Nanobody variants against an AbiEi antitoxin

The target was a bacterial transcriptional regulator, the AbiEi antitoxin of a type IV toxin-antitoxin system.

Target sequence: MSHLAENIMSVAQALPEGGMLSPKEFLHLGSRAEINKTLSRLAQEGKLLRVSHGAYVRPHQGRFGVRPPSTESVLQGIEASCGETVVAHGAAEANALGLTTQVPIQEVFLTSGASRTLHFGSRCVALKHGSRWQLLLGKRPAGQVIRALAWLGPEAASAALKELHSRLPEAEWEAVCGARAALPSWMAKVVSEAMAHD

Starting nanobody, numbered sequentially along the chain: EVQLVESGGGLVQPGGSLRLSCAASGFTFSRYYMSWVRQAPGKGLEWIGEINPGGKTYYNPSLKSLVTISRDNSKNTLYLQMNSLRAEDTATYYCTAEPNGYLLLPGAEDYWGQGTTVTVSS

Structure prediction before any mutation:
């Protein structure tokens, strides 16, 4: 194994499951072309997995032997290495909150970063750039509600919010209400109307 | 109340073929990544491969030519087809289920079956 390849694998082995590698991290060790070729070769040998252009993860070495990393681990790796916020798509949030019986088939997440598709093992995960207001409250229940309402749309959102209000902790309801200035006008109106009917 | 029940194991001669089934209940099968794992006597667990909700597979590279994983979402059933079996394929075979994404439930867990034993012997 070449010195460059040894250094790349040393870094990869120090990362948690799902941790990301990119050519930029190794520019002190060689040219971009040498690094790209080495990463590609390691992926062909099965020592790394290429998840998107310029992004690699290592296969998980665990109690089952070698396997692809979990989706959760890869998304956590993206948040840690890229500084992105990653949250569930509104369809998944609506399903999780019991607002629809539709079960999302595609794995779609919203990100503060660029839209892209990740491939690893049998998994194909879409990251779609989300609006700031969709990401504002992150993974907390109030954020889930906002994304679910966005997916449901204006005609269904009013009834859904009335149902959810009775199930939300007071702090989470207050966070939804406090976010109104950042929401689309139609959604801000729906939230205000729910407050007035209390 | 989640259940994964493997079946189809038994004694088979070297060179033979066998199809294992895993019947699933208690969860939305069509949303789960399904996998097969095996454990030979006296050895550790060996991951065989996985299949996503849409039917795309990925296999342990050392086993890729020997196995085929499929699923029937309408019957909530996972399958493992094994061909050209050898004595070293003697193992207990487990199916496992992992939820599609972690986003819906914090701490979502993998589910495991009880296993079915395959013995490859003359």
């Amino acid at each position: 194994m070449s010195h460059l390849a040894e250094n790349i694998m040393s870094v990869a082995q120090a990362l948690p499951e799902g941790g990301m590698l990119s050519p930029k991290e190794f520019l002190h060790l060689g040219s971009r072309a040498e690094i790209n070729k080495t990463l590609s070769r390691l992926a062909q040998e099965g020592k790394l997995l290429r998840v998107s252009h310029g992004a690699y993860v290592r296969p998980h070495q665990g109690r089952f032997g070698v396997r692809p990393p979990s989706t959760e681990s890869v998304l956590q790796g993206i948040e840690a290495s890229c500084g992105e916020t990653v949250v569930a798509h509104g369809a998944a949030e609506a399903n999780a909150l019991g607002l629809t019986t539709q079960v999302p088939i595609q794995e779609v997440f919203l990100t503060s970063g660029a839209s892209r598709t990740l491939h690893f093992g049998s998994r194909c995960v879409a990251l779609k750039h989300g609006s700031r207001w969709q990401l504002l409250l992150g993974k907390r229940p109030a954020g889930q509600v906002i994304r679910a309402l966005a997916w449901l749309g204006p005609e269904a959102a009013s009834a859904a919010l009335k149902e959810l209000h009775s199930r939300l902790p007071e702090a989470e309801w207050e966070a939804v209400c406090g976010a109104r200035a950042a929401l689309p006008s139609w959604m801000a109106k729906v939230v205000s109307e729910a407050m007035a009917h209390d | 109340e989640v259940q994964l029940v493997e079946s189809g194991g038994g004694l088979v001669q070297p060179g033979g073929s066998l199809r294992l089934s895993c019947a699933a209940s208690g969860f939305t099968f069509s949303r789960y990544y399904m996998s097969w794992v095996r454990q030979a006597p006296g050895k550790g667990l060996e991951w065989i491969g996985e299949i996503n909700p849409g039917g795309k597979t990925y296999y342990n590279p050392s086993l890729k030519s020997l196995v085929t994983i499929s699923r029937d979402n309408s019957k909530n059933t996972l399958y493992l087809q094994m061909n050209s079996l050898r004595a070293e394929d003697t193992a207990t075979y487990y199916c496992t289920a992992e939820p599609n994404g972690y986003l819906l439930l914090p701490g979502a867990e993998d589910y495991w079956g009880q296993g079915t034993t395959v013995t490859v012997s003359s």

All structures and binding effects described here were predicted by computation, and none was measured.

The first mutant, Y102T in the binder's CDR3, left the modelled interface about as good as before. Tyrosine had made no consistent contact with the target, whereas threonine lay against target E107 and F109. These new contacts brought no evident advantage, and the starting sequence remained the working design.

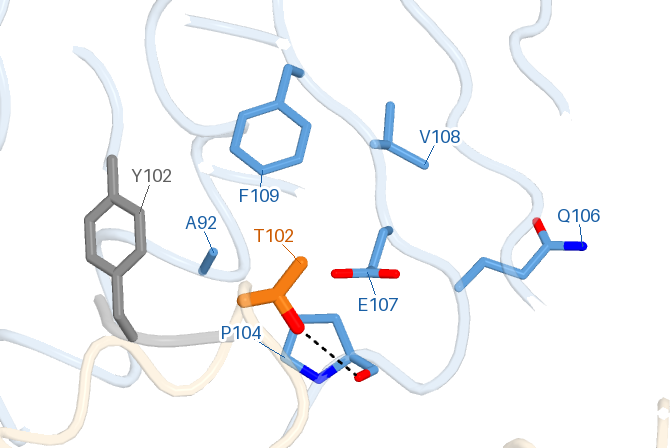
Y102T near target E107 and F109, with the old side chain in gray, the new one in orange and target residues in blue. Throughout, dashed lines are the polar contacts of just the one model drawn; only those that persist from model to model count as bonds in the text.

The double mutant R31N/Y102F was also computed to be neutral. In CDR1, asparagine kept the arginine's contact with target V103 but lost its hydrogen bond to target N95. Phenylalanine at 102 settled against target A92 and P104, while framework residue W47 stopped packing against target F64. Gains and losses may have cancelled, or each may have mattered little. Neither mutation was kept.

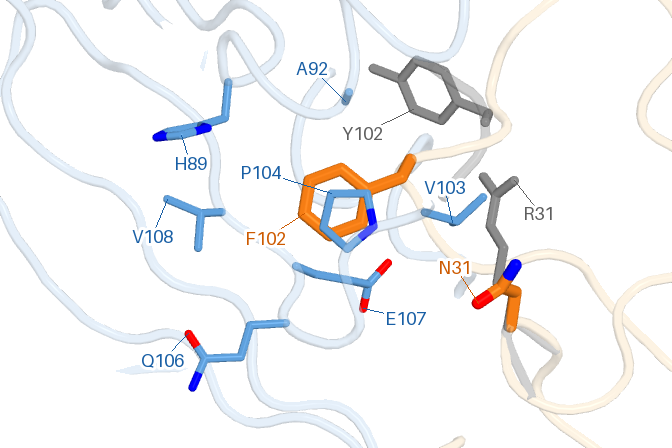
R31N/Y102F, shown with target A92, V103 and P104.

With Y58K, in CDR2, the modelled interface deteriorated. The tyrosine had covered target loop residues P68, G121 and S122, and no reliable bound arrangement emerged for the lysine mutant. A flat ring suits a surface made of proline and small residues, which a flexible, charged chain would probably cover less well. Y58 was retained.

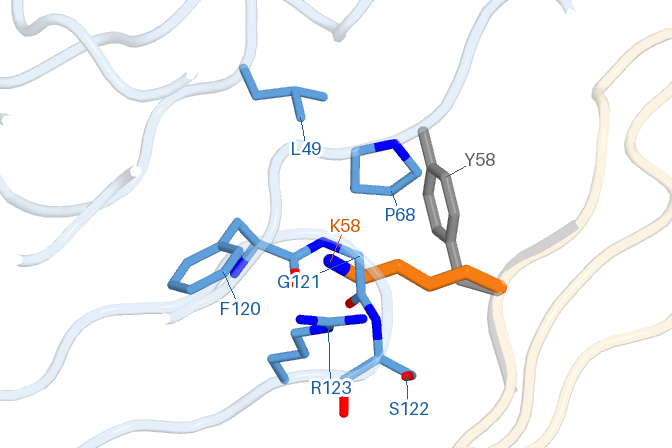
Y58K overlaid on the earlier pose, beside target P68, G121 and S122.

Y102H made no appreciable difference to predicted binding. Unlike the tyrosine, histidine touched target A92, E107 and V108 and hydrogen-bonded to the target backbone at Q106, E107 and V108. The contacts alone do not explain the result, although hydrogen bonds at an interface replace bonds to water and can yield little net gain. The working design was unchanged.

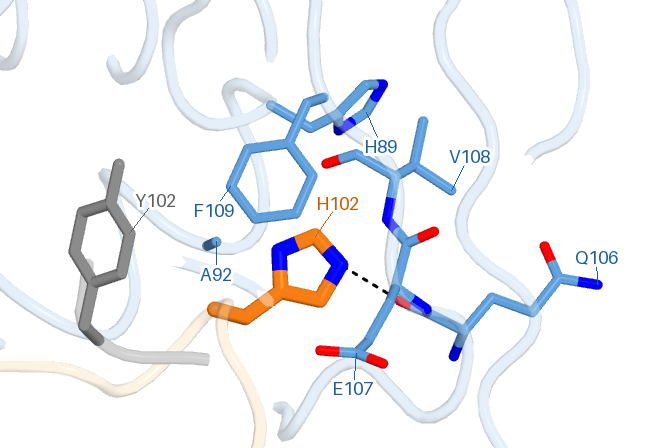
Y102H with target A92, Q106, E107 and V108.

The charge reversal E50R, in CDR2, was computed to be unfavorable. Glutamate had rested against target S122, hydrogen-bonded to both its side chain and its backbone, and formed a salt bridge with target R123. The mutant could not be placed with confidence and was set aside. Arginine would be expected to remove the ion pair and bring a bulky positive group near another.

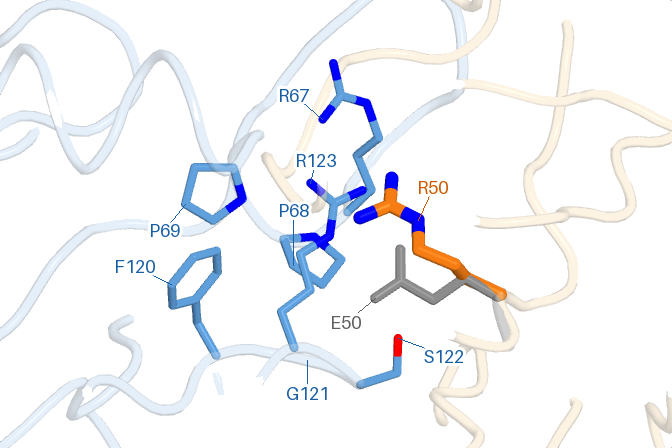
E50R superimposed on the earlier pose, with target S122 and R123.

The modelled interface also deteriorated with E98G, in CDR3. This glutamate had shared target R123 with binder E50, forming its own salt bridge, and without it the binding geometry was uncertain. Loss of the charge is a plausible cause, though glycine may also have loosened the base of the loop. E98 stayed.

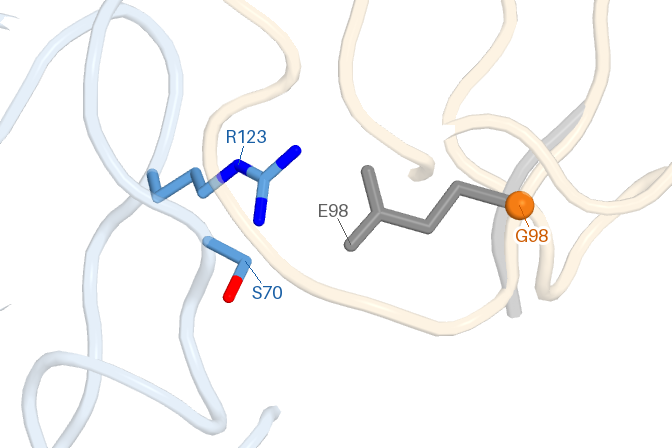
E98G laid over the earlier pose, with target S70 and R123.

E50N proved unfavorable in the prediction and gave no dependable pose. Asparagine can form hydrogen bonds, but it is shorter than glutamate and uncharged, so it probably could not reproduce the links to target S122 and R123. Because it added no positive charge, repulsion alone could not account for the sensitivity of position 50. The mutation was dropped.

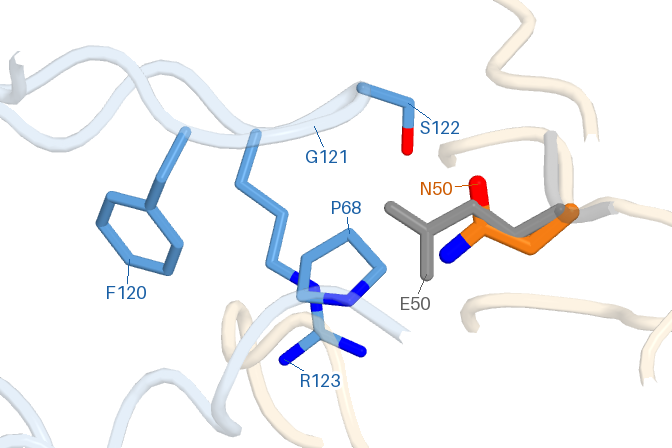
E50N overlaid on the earlier pose, near target G121, S122 and R123.

Truncation of the same side chain, E50A, was likewise computed to be unfavorable, and its contacts could not be assigned reliably. A methyl group offers neither hydrogen bonds to target S122 nor a countercharge to target R123. The simplest reading of all three substitutions was that they suffered from losing the carboxylate, which the working design kept.

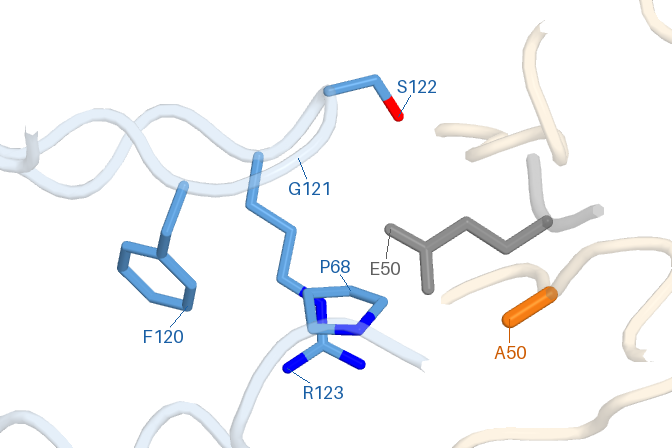
E50A with target P68, S122 and R123.

When E50I/E98D altered both acidic residues, the modelled interface deteriorated and no trustworthy complex was obtained. Isoleucine removed the polar group that had engaged target S122 and R123. Aspartate preserved the charge at 98 but shortened its reach toward that arginine. Neither mutation was tested alone, so the tolerance for aspartate remained unknown. Neither was carried forward.

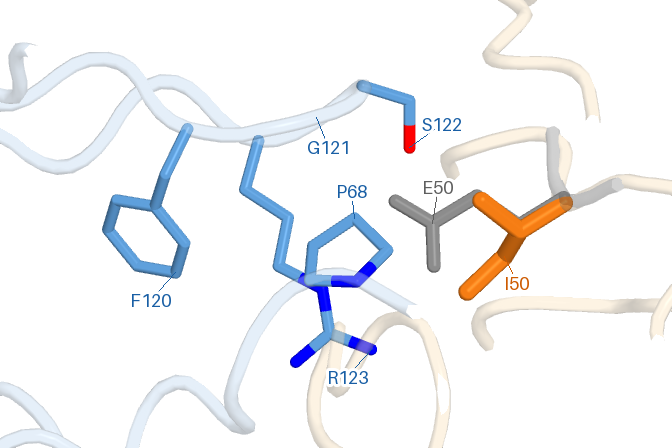
E50I from E50I/E98D, placed on the earlier pose with target S122 and R123.

With N100L, in CDR3, the modelled interface improved. Both asparagine and leucine lay against target E107, so the gain came with no new partner. Leucine may have fitted the methylene groups of that glutamate better, or been easier to withdraw from water than an amide with no hydrogen bond to the target. This mutant became the working design.

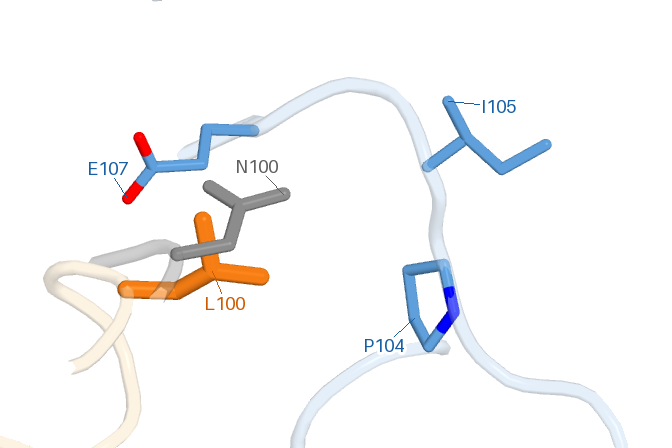
N100L beside target P104, I105 and E107.

Adding R31L/P106Q was computed to be strongly favorable. In CDR1, leucine gave up the arginine's hydrogen bond to target N95, kept the contact with target V103 and reached target I105, pairing an aliphatic side chain with an aliphatic patch. In CDR3, proline had lacked any persistent contact, whereas glutamine hydrogen-bonded to the backbone of target A92 and rested on target A96, both helical residues. Either change or both could have produced the gain. The two joined N100L in the working design.

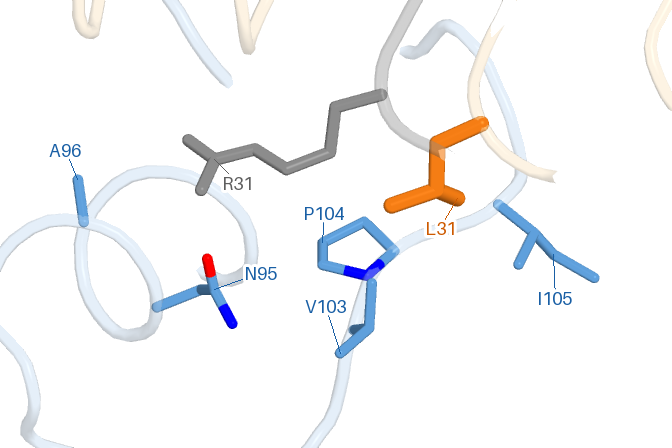
R31L from R31L/P106Q, with target N95, V103 and I105.

On the reversion L100N, the modelled interface deteriorated sharply. In this background leucine touched target I105 as well as E107, and asparagine kept only the latter contact. There were shifts elsewhere too: binder Y102 moved its hydrogen bond from the backbone of target P104 to that of target Q106 and came against target E107, while binder W47 gained packing with target F64. These did not compensate. Binder L31 and L100 both met target I105, suggesting a small hydrophobic cluster that the amide disrupted. Leucine was kept.

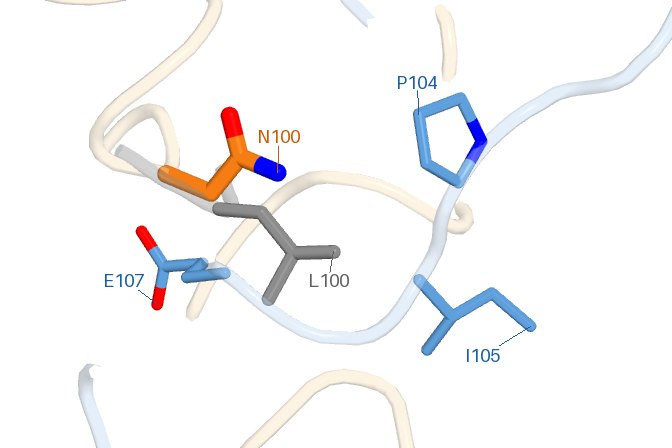
L100N with target P104, I105 and E107.

Y58F/L100M was computed to be roughly neutral. Phenylalanine covered target P68, G121 and S122 just as tyrosine had, and methionine preserved the contacts with target I105 and E107 while adding target Q106. Unless opposing effects cancelled, the hydroxyl at 58 was dispensable and position 100 accepted another sizeable nonpolar side chain. The working design continued with Y58 and L100.

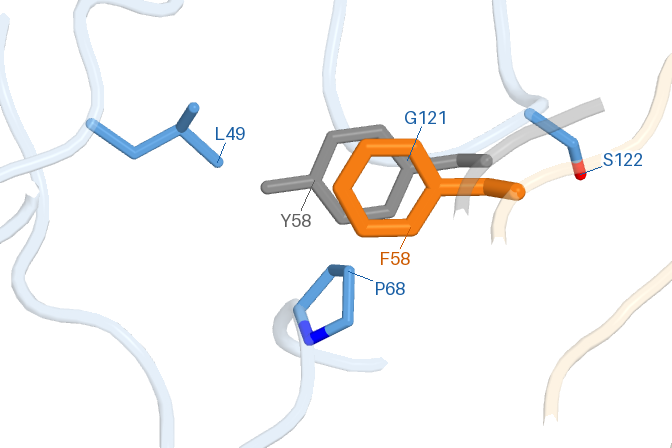
Y58F from Y58F/L100M, with target L49, P68, G121 and S122.

G101L, in CDR3, improved the modelled interface. Glycine had contributed only a hydrogen bond from its backbone to target E107. Leucine maintained that bond and extended to target T71 and E72, in a helix, and to target F109, in a strand. It probably filled space that glycine had left empty without disturbing the main chain, and it was taken into the working design.

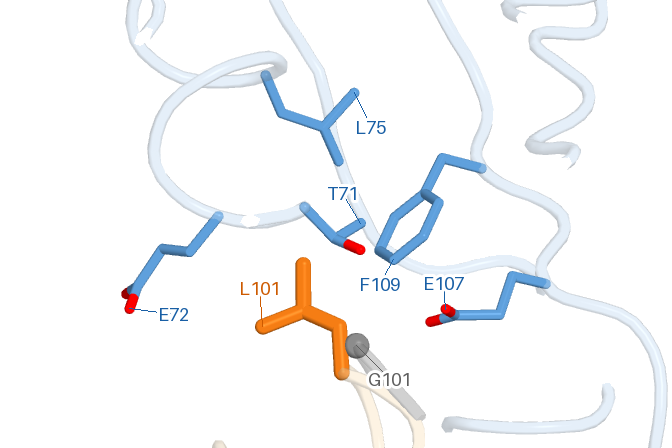
G101L among target T71, E72, L75, E107 and F109.

The pair Y33Q/T57E was computed to be unfavorable. In CDR1, tyrosine had hydrogen-bonded to target E107 and lain against both it and target R123. Glutamine still touched the arginine and found a hydrogen bond to target S122, but lost its hold on the glutamate altogether. Position 57, in CDR2, only grazed target S122 before and after. The contacts point to the missing tyrosine as the likelier cause, though a cost from the added charge at 57 could not be excluded. Both mutations were discarded.

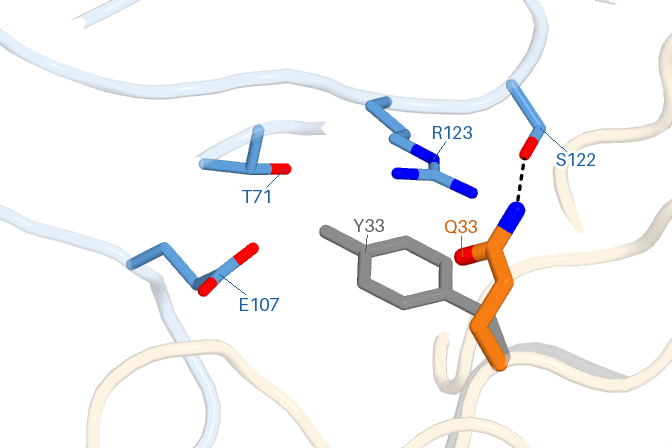
Y33Q from Y33Q/T57E, with target E107, S122 and R123.

L101P caused a large deterioration of the modelled interface and was not adopted. Proline touched target T71 and E107, but the packing against target E72 and F109 disappeared, as did the backbone hydrogen bond to target E107. Binder L31 and L100 also both lost contact with target I105. Proline has no amide hydrogen to donate and restricts the main chain, so it probably both broke a local anchor and shifted the neighboring hydrophobic contacts.

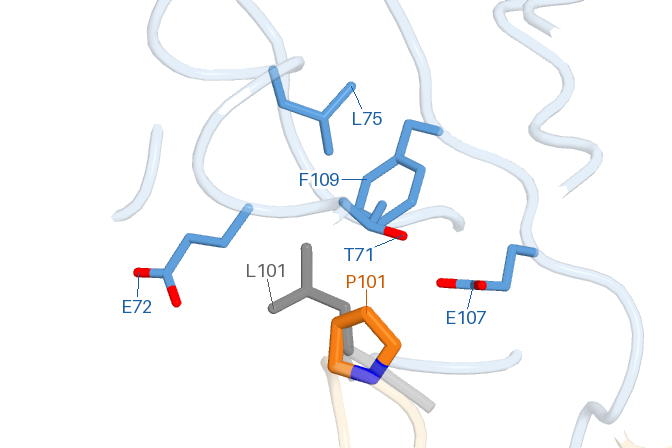
L101P with target T71, E72, E107 and F109.

E50D/N52L, in CDR2, was computed to be strongly unfavorable, and the mutant's position on the target was left unresolved. Binder N52 had touched target S122 and hydrogen-bonded to its backbone, alongside the bonds from binder E50 to that serine and to target R123. A leucine side chain cannot make such a bond, and aspartate, though still negative, may have fallen short of its partners. Their separate effects were unknown, and the working design stood.

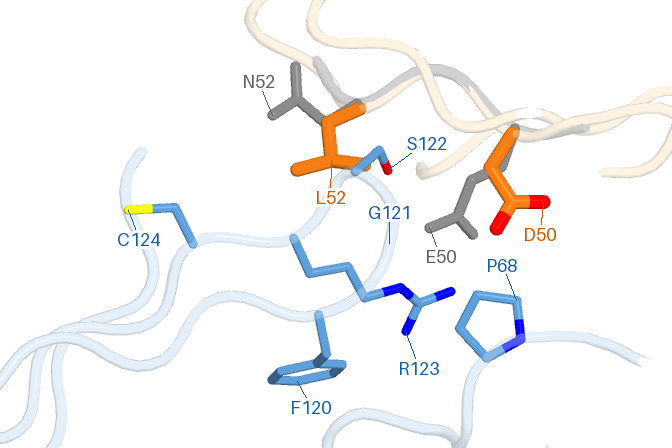
E50D/N52L superimposed on the earlier pose, with target G121, S122 and R123.

The best design of the series was R31L/N100L/G101L/P106Q. Its interface was predicted with confidence and computed to be far more favorable than that of the starting nanobody.

Final sequence: EVQLVESGGGLVQPGGSLRLSCAASGFTFSLYYMSWVRQAPGKGLEWIGEINPGGKTYYNPSLKSLVTISRDNSKNTLYLQMNSLRAEDTATYYCTAEPLLYLLLQGAEDYWGQGTTVTVSS

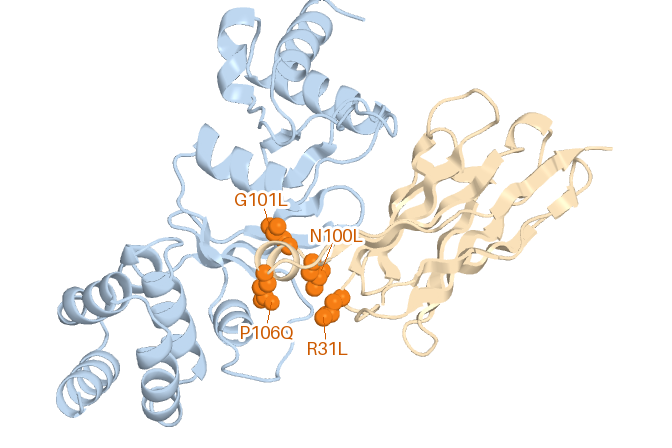
The whole final complex, with the target in pale blue, the binder in pale orange and side chains that differ from the start as orange spheres.

Against this target, the predictions favored a binder that met the loop around target S122 and R123 with closely matched polar groups. Binder E50 and E98 paired with the arginine, and E50 and N52 hydrogen-bonded to the serine. Aromatic residues flanked them: a ring at binder position 58, either tyrosine or apparently phenylalanine, covered target P68, G121 and S122, and binder Y33 spanned target E107 and R123. Framework residues L45 and W112 lay against target F64, and W47 formed a main-chain hydrogen bond with it, although these positions were never varied.

Elsewhere the predictions favored nonpolar bulk: leucine or possibly methionine at binder position 100, against target I105 and E107, and leucine at 101, reaching target T71, E72 and F109 with its backbone still bonded to E107. Binder L31, on target V103 and I105, was favored jointly with binder Q106, which in the final model touched target A96 and hydrogen-bonded to target N95. Position 102 tolerated several side chains in the starting background, but their extra contacts earned nothing. The changes the predictions argued against were removing either carboxylate facing target R123, placing lysine at 58, asparagine at 100 or proline at 101, and, on the less direct evidence of double mutants, replacing Y33 or N52.